A helical surface that mixes nonpolar side chains with charged ones poses a double problem: a binder has to cover the greasy patches while leaving each nearby charge either a partner or access to water. The site considered here, on an HPt domain-containing protein from Brevundimonas sp. Root1279, was of this kind, and the binder was a nanobody.

Target sequence: MEAFRARFRERCAVDLVALESLWRDGVRSGDDLRVLAHGLAGSGGTFGFPAVSKAAALVDDALTDGRQPSDADMIALLSVLRETIS

Starting nanobody: QVQLVESGGGLVQAGGSLRLSCAASGSQMNTGVWGWYRQAPGKERELVAAIPWFKNLDYYADSVKGRFTISRDNAKNTVYLQMNSLKPEDTAVYYCAAFFLEFQMLYWGQGTQVTVSS

The two are predicted to dock like this:
């Protein structure tokens, strides 16, 4: 369990770098954002971080539906990732 | 199949500098995030620097800000970590890592030892 959580936190650190970079550039949709959100939504719960999966799923669901995720959902995802890697 | 090979580690006195290199083979340096992690004895690996594919928004851990610089050379498929003003606390095995969006996978090098003596 601890090894799986450590591996997931390592992955979350680079995911956060990518997501913050997209956010700062004003990117609010597109395949790069969707792929990042989808991966986190699918894996967070499995590795014992259900808050990551839940926040990422809201972003992923919007993009899969052809909608732009809300700023609040994006900010929540970034916040939950920062908490996860601290 | 992506392979990452680090080089440039070694023994250096406090206040000194080292430059680490990480060469990738089996894939081109495209959409993704390149990073340097380090692992000191008894600690988890931590991300110390990272560079995303599309912008110059580089990440640095607070402990290395102003001393370390990450850069990349896409023509050589290589990422660098310039480490200046080294401290004994920087002693660790340094790992190059790459996350490619198309693979959804974090790839790791074998690690290179950096030892900073006081």
């Amino acid at each position: 369990m601890e090894a799986f959580r450590a591996r997931f936190r390592e992955r979350c650190a680079v995911d956060l770098v990518a997501l913050e970079s997209l956010w700062r550039d004003g990117v609010r949709s597109g395949d790069d954002l969707r792929v990042l959100a989808h991966g986190l939504a699918g894996s967070g719960g499995t590795f014992g971080f259900p808050a990551v999966s839940k926040a990422a799923a809201l972003v992923d669901d919007a993009l899969t539906d052809g909608r732009q995720p809300s700023d609040a959902d994006m900010i929540a995802l970034l916040s939950v990732l920062r908490e996860t890697i601290s | 199949q992506v392979q990452l090979v680090e080089s440039g580690g070694g023994l250096v006195q406090a206040g000194g500098s080292l430059r680490l290199s990480c060469a990738a083979s089996g894939s081109q340096m495209n959409t993704g995030v390149w990073g340097w992690y380090r692992q000191a004895p008894g600690k988890e690996r931590e991300l110390v620097a990272a560079i995303p594919w599309f912008k110059n928004l580089d990440y640095y851990a607070d402990s290395v800000k102003g001393r370390f610089t990450i850069s990349r050379d896409n023509a050589k498929n290589t990422v660098y970590l310039q480490m200046n003003s080294l401290k004994p606390e920087d002693t660790a095995v340094y790992y190059c890592a790459a996350f490619f969006l198309e693979f959804q996978m974090l790839y790791w090098g074998q690690g290179t030892q950096v030892t900073v003596s006081s």

All structures and effects were computed by modelling the interface, and nothing was measured in a laboratory. Residues are numbered sequentially along each chain, not by an antibody scheme. In each trial a script made one mutation in the reference, meaning the best design up to that point.

The first trial was F99->Y in the nanobody's CDR3, where the phenylalanine rested against target R11 and V14. The mutation was predicted to be severely damaging. No reliable binding pose emerged, so the reason can only be inferred: the added hydroxyl may have found neither room nor a hydrogen-bond partner.

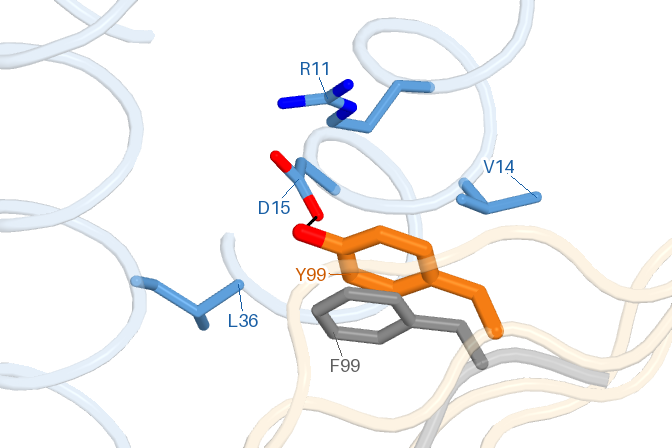
F99->Y near target R11, V14, D15 and L36, with the old side chain in gray, the new one in orange and target residues in blue. Only one of the repeated predictions is pictured each time, with dashes for its possible hydrogen bonds; the text counts only contacts that most of the models share.

Trial 2 made P52->G in CDR2, replacing a proline that lay against target V17. This was predicted to be highly damaging, and the nanobody could not be placed with confidence. Proline restrains a backbone whereas glycine frees it, so the loop may have lost its shape along with a nonpolar contact.

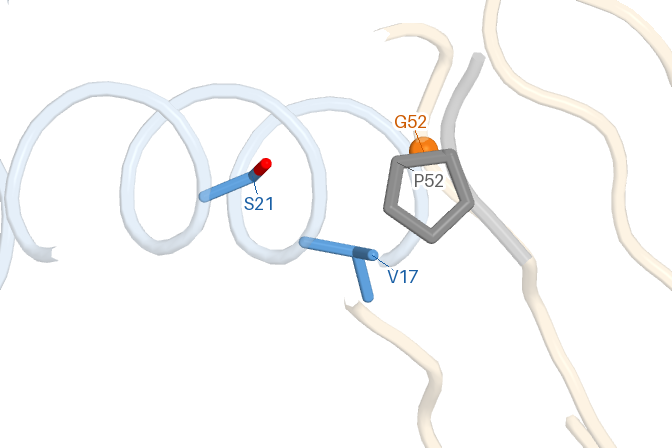
P52->G beside target V17 and S21.

In CDR3, L106 leaned on target E10 and V14, and trial 3 tested L106->Q. The change was predicted to be damaging. The glutamine only grazed target R11, and the surrounding contacts shifted. Binder F100 and F103 gained backbone hydrogen bonds to R11, and F103 met target S43. However, binder R45 and W53 no longer packed against target E10 and A18, respectively, and binder Q104 lost a hydrogen bond to R11. The gains apparently did not repay these losses and the missing leucine.

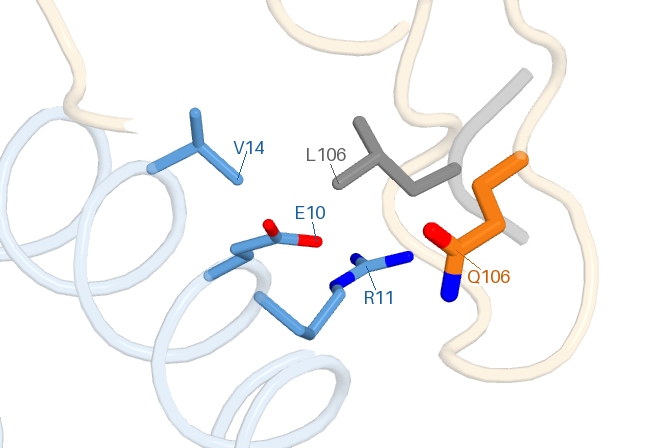
L106->Q with target E10, R11 and V14.

Trial 4 introduced V33->R in CDR1, where the valine touched target V14 and A18. The prediction was a strongly damaging effect, with no dependable model of the complex. A long, charged side chain probably could not fit against this small nonpolar patch.

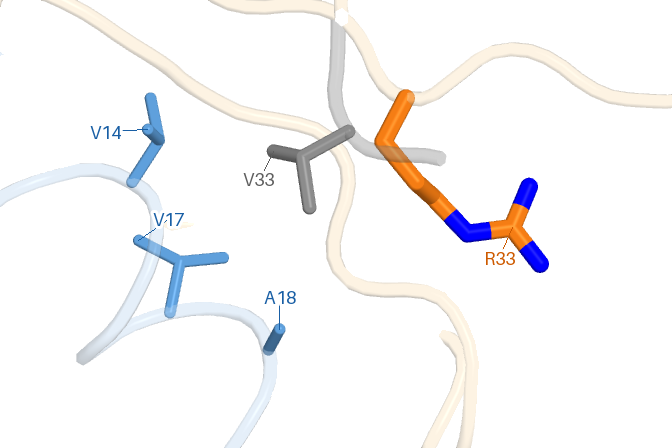
V33->R overlaid on the reference pose, with target V14, V17 and A18.

With F99->G, trial 5 removed the binder ring that contacted target R11 and V14. It was predicted to be very damaging and left the pose uncertain. Glycine likely opened a cavity and loosened CDR3. Together with the tyrosine result, this suggested a space closely matched to phenylalanine.

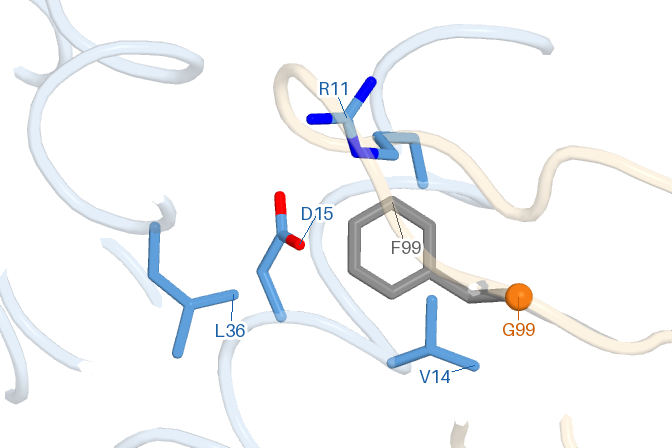
F99->G overlaid on the reference pose, with target R11, V14, D15 and L36.

Trial 6, V33->F, put an aromatic ring in place of the binder valine facing target V14 and A18. This too was predicted to be severely damaging, and no trustworthy pose was found. Since phenylalanine is nonpolar, excess size offered an explanation that covered both it and arginine.

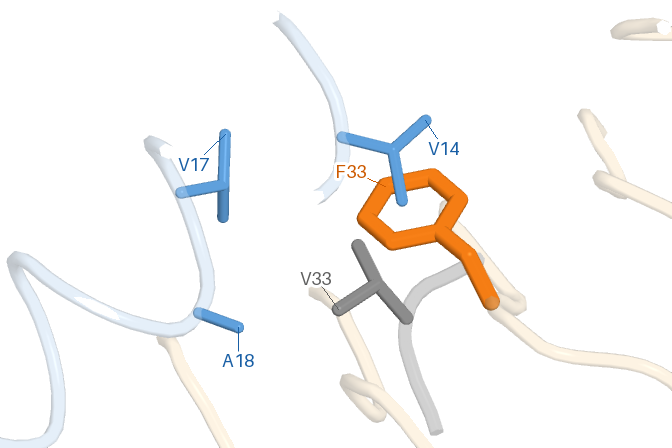
V33->F facing target V14, V17 and A18.

The binder leucine next to target E10 and V14 was changed again in trial 7, by L106->D. The mutation was predicted to be highly damaging, with no convincing bound arrangement. Like glutamine, aspartate gave up nonpolar surface, but it also brought a negative charge near E10, which may explain its larger penalty.

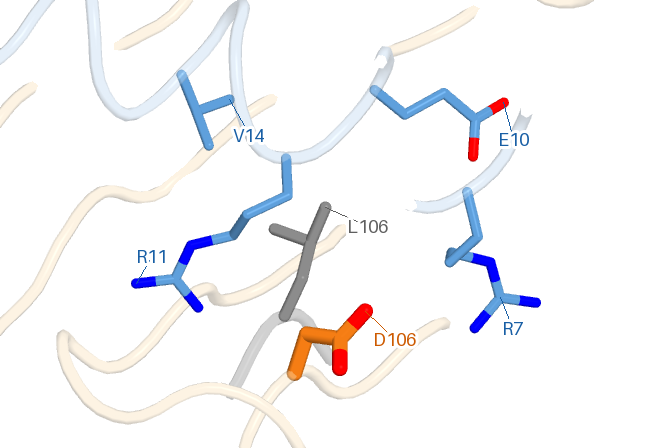
L106->D among target R7, E10, R11 and V14.

Trial 8 made L101->Y at a CDR3 position that sat against target D32 and L36. A strongly damaging effect was predicted. There was no reliable pose to inspect, but a longer, rigid ring may have been unable to settle where the branched leucine did.

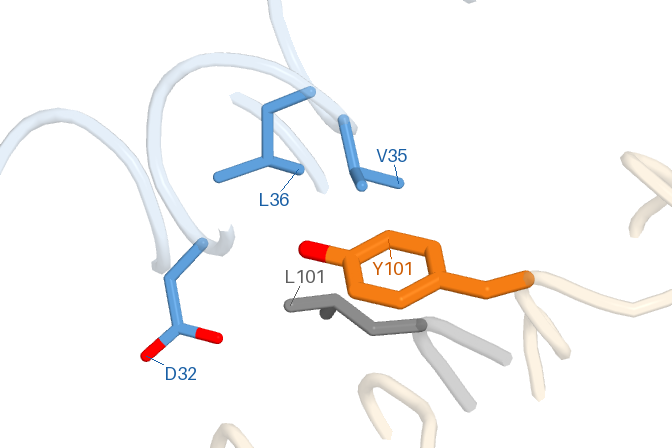
L101->Y near target D32, V35 and L36.

Trial 9 tested Q104->Y in CDR3, where the glutamine hydrogen-bonded to target R11 through both backbone and side chain. The mutation was predicted to be advantageous, and this variant replaced the starting design as the reference. The tyrosine kept the backbone bond, formed a hydrogen bond to target D15, and packed against D15, V35, L36 and G39. Elsewhere, binder E44 gained contact with target A6, binder R45 was no longer close to the like charge of target R7, and binder F99 lost its contact with R11. The likely benefit was that tyrosine served both sides of the site's chemistry, with a ring for nonpolar surface and a hydroxyl for an acid.

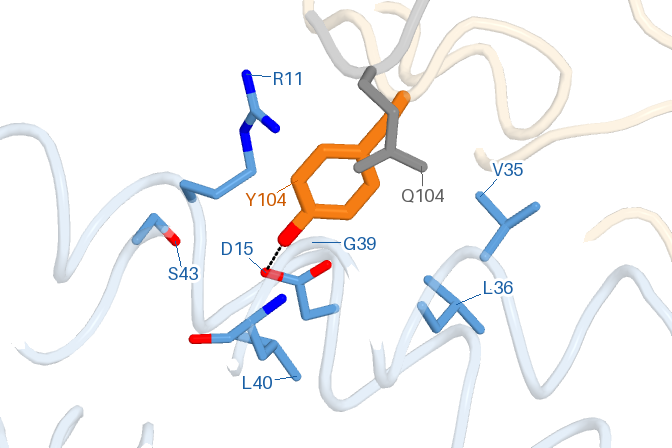
Q104->Y with target R11, D15, V35, L36, G39, L40 and S43.

Trial 10 repeated F99->Y in the new reference, where the binder's phenylalanine touched target V14, D15 and L36. It was again predicted to be very damaging and gave no dependable pose. Having an aspartate nearby evidently did not ensure a place for the hydroxyl, perhaps because a hydrogen bond also needs a suitable distance and angle.

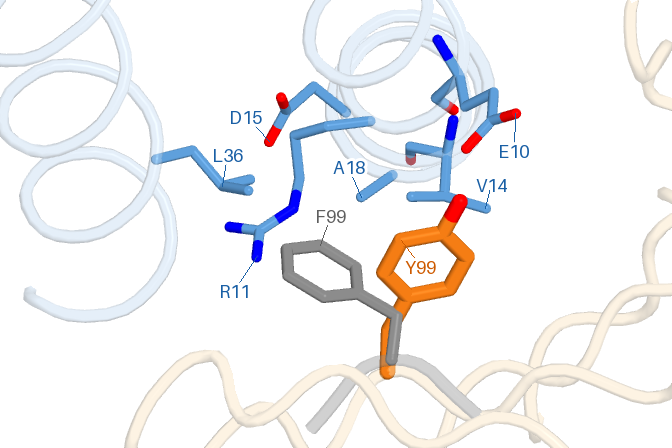
F99->Y overlaid on the reference pose, with target E10, R11, V14, D15, A18 and L36.

In trial 11, Y104->D replaced the binder tyrosine that bonded to target R11 and D15 and covered V35, L36 and G39. The result was predicted to be severely damaging, and the complex could not be modelled confidently. Aspartate was probably too short to span that surface and may have been repelled by D15.

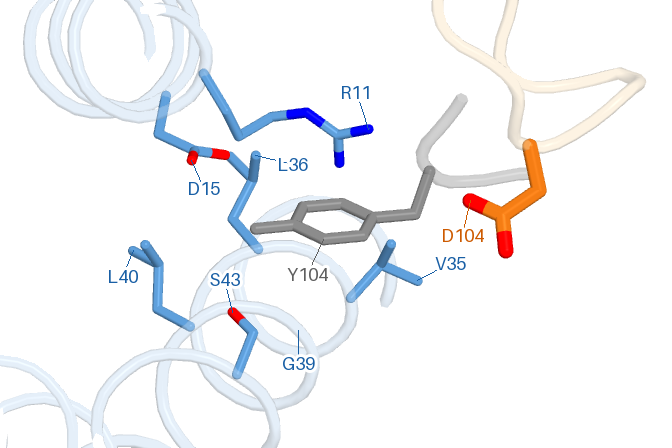
Y104->D overlaid on the reference pose, with target R11, D15, V35, L36, G39, L40 and S43.

W53 in CDR2 lay against target A18 and L22 when trial 12 made W53->S. This was predicted to be highly damaging, leaving no reliable pose. A small polar serine could hardly cover the same nonpolar area, and the tryptophan may also have supported its own loop.

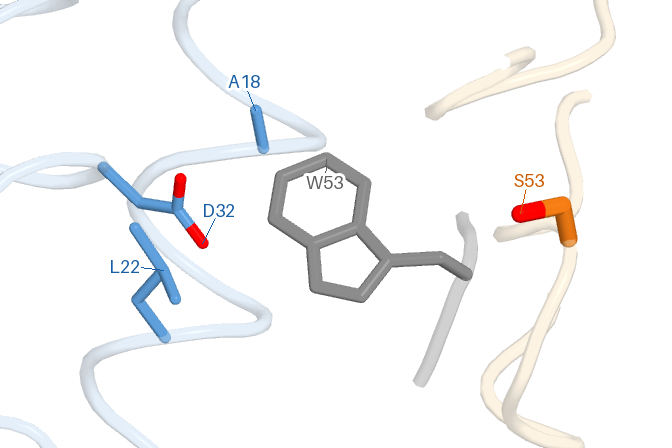
W53->S overlaid on the reference pose, with target A18, L22 and D32.

Trial 13 made V33->W at the CDR1 valine, which by then touched target V14, V17 and A18. The mutation was predicted to be strongly damaging, and the nanobody's placement became uncertain. Arginine, phenylalanine and tryptophan had all fared alike, consistent with a space too tight for a large side chain.

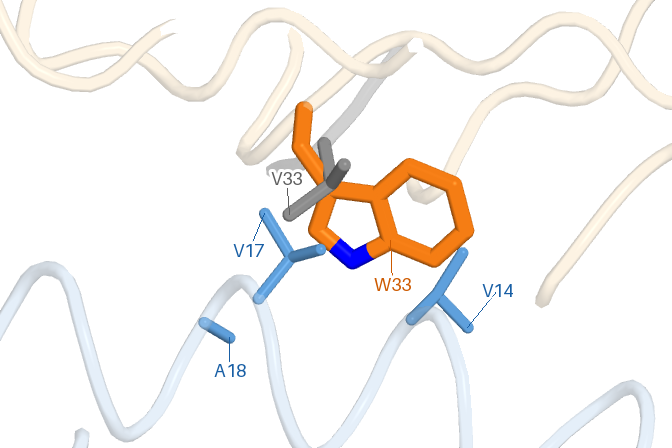
V33->W overlaid on the reference pose, with target V14, V17 and A18.

Trial 14, N56->K, changed a CDR2 asparagine that had no persistent contact with the target. It was predicted to be damaging. The lysine made no lasting contact either, so the contacts did not explain the result.

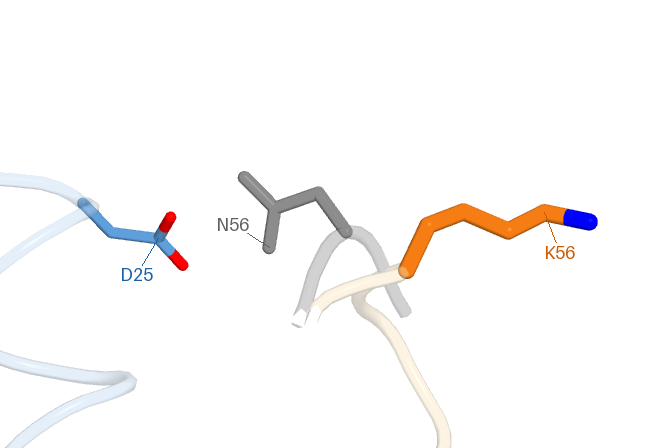
N56->K shown with target D25.

Y59 in CDR2 rested on target V17, and trial 15 tested Y59->L. The effect was predicted to be very damaging, with no trustworthy pose. Nonpolar character alone seemed insufficient here, and leucine may have lacked the reach or flat face of the ring.

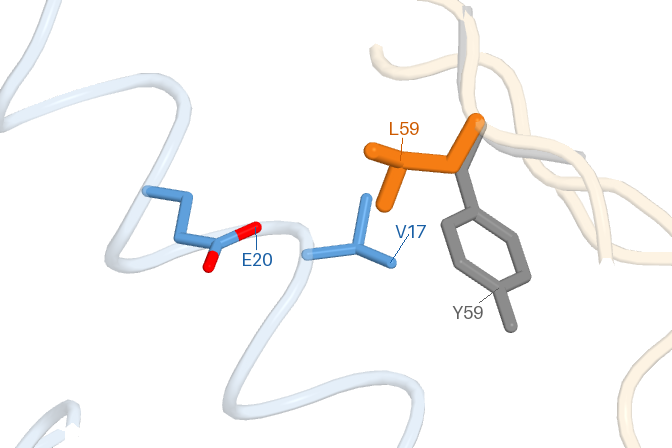
Y59->L overlaid on the reference pose, with target V17 and E20.

Trial 16 made K55->N in CDR2. The lysine had touched target D25 in the starting design but held no consistent contact in the reference. The mutation was predicted to be advantageous and was carried forward, joining Y104 in a new reference. The asparagine hydrogen-bonded to target S21 and D25, while binder P52 lost its contact with target V17. Although lysine might seem the natural partner for an aspartate, a short amide can both donate and accept hydrogen bonds and has less flexibility to give up, which probably suited this spot better.

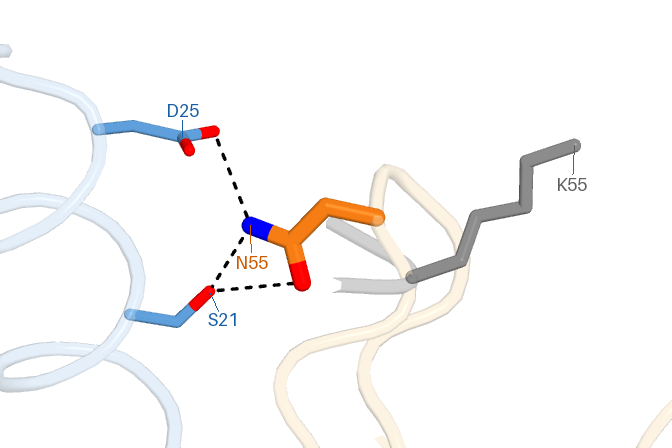
K55->N beside target S21 and D25.

Trial 17 introduced Y104->P, where the binder's tyrosine had a backbone hydrogen bond to target R11, a hydrogen bond to D15, and packing against both of these and V35, L36 and G39. This was predicted to be severely damaging, and no dependable pose remained. Proline lacks the aromatic ring, the hydroxyl and the backbone NH, so it likely sacrificed most of those interactions and may have bent CDR3.

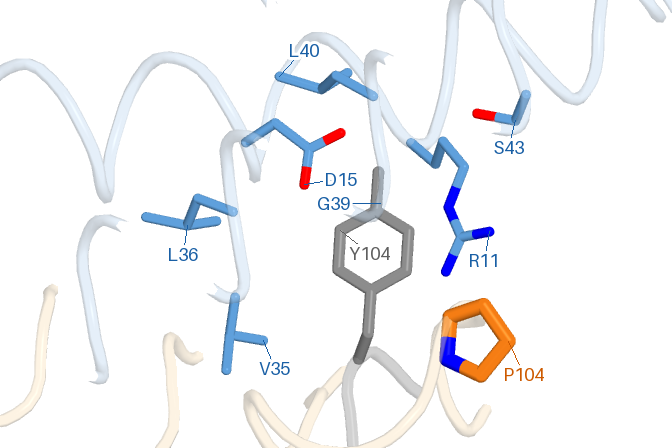
Y104->P overlaid on the reference pose, with target R11, D15, V35, L36, G39, L40 and S43.

The best design overall carried Q104->Y and K55->N. Its interface was modelled with confidence, and the pair of mutations was predicted to be highly advantageous relative to the start.

Final nanobody: QVQLVESGGGLVQAGGSLRLSCAASGSQMNTGVWGWYRQAPGKERELVAAIPWFNNLDYYADSVKGRFTISRDNAKNTVYLQMNSLKPEDTAVYYCAAFFLEFYMLYWGQGTQVTVSS

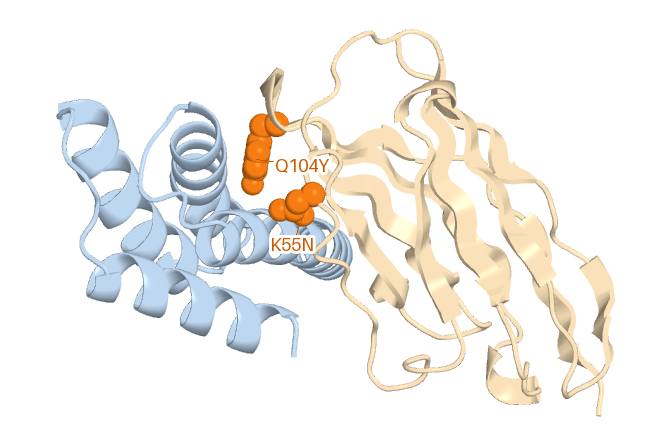
The whole final complex, with the target in pale blue, the nanobody in pale orange and its changed side chains, N55 and Y104, as orange spheres.

Taken together, the predictions favored a closely fitted nonpolar cover over target V14, V17, A18 and L36. On the binder, that meant a compact valine at 33, phenylalanine at 99, leucines at 101 and 106, and tyrosine at 59. Proline at 52 and tryptophan at 53 were also preferred to the small residues tried, although W53 had no steady target contact in the final model. Binder framework residues Y37, L47 and W108 added packing, and E44 and R45 formed salt bridges with target R9 and E10, respectively, but no trial tested them.

The predicted gains came from neutral side chains that hydrogen-bonded to the target's acids: a tyrosine at binder position 104 that reached D15 while covering V35, L36 and G39, and an asparagine at 55 that linked S21 and D25. In the binder, the predictions argued against bulk at 33 or 101, an added hydroxyl or a missing ring at 99, polar residues at 106, aspartate or proline at 104, lysine at 56, and trimming the side chains at 52, 53 or 59.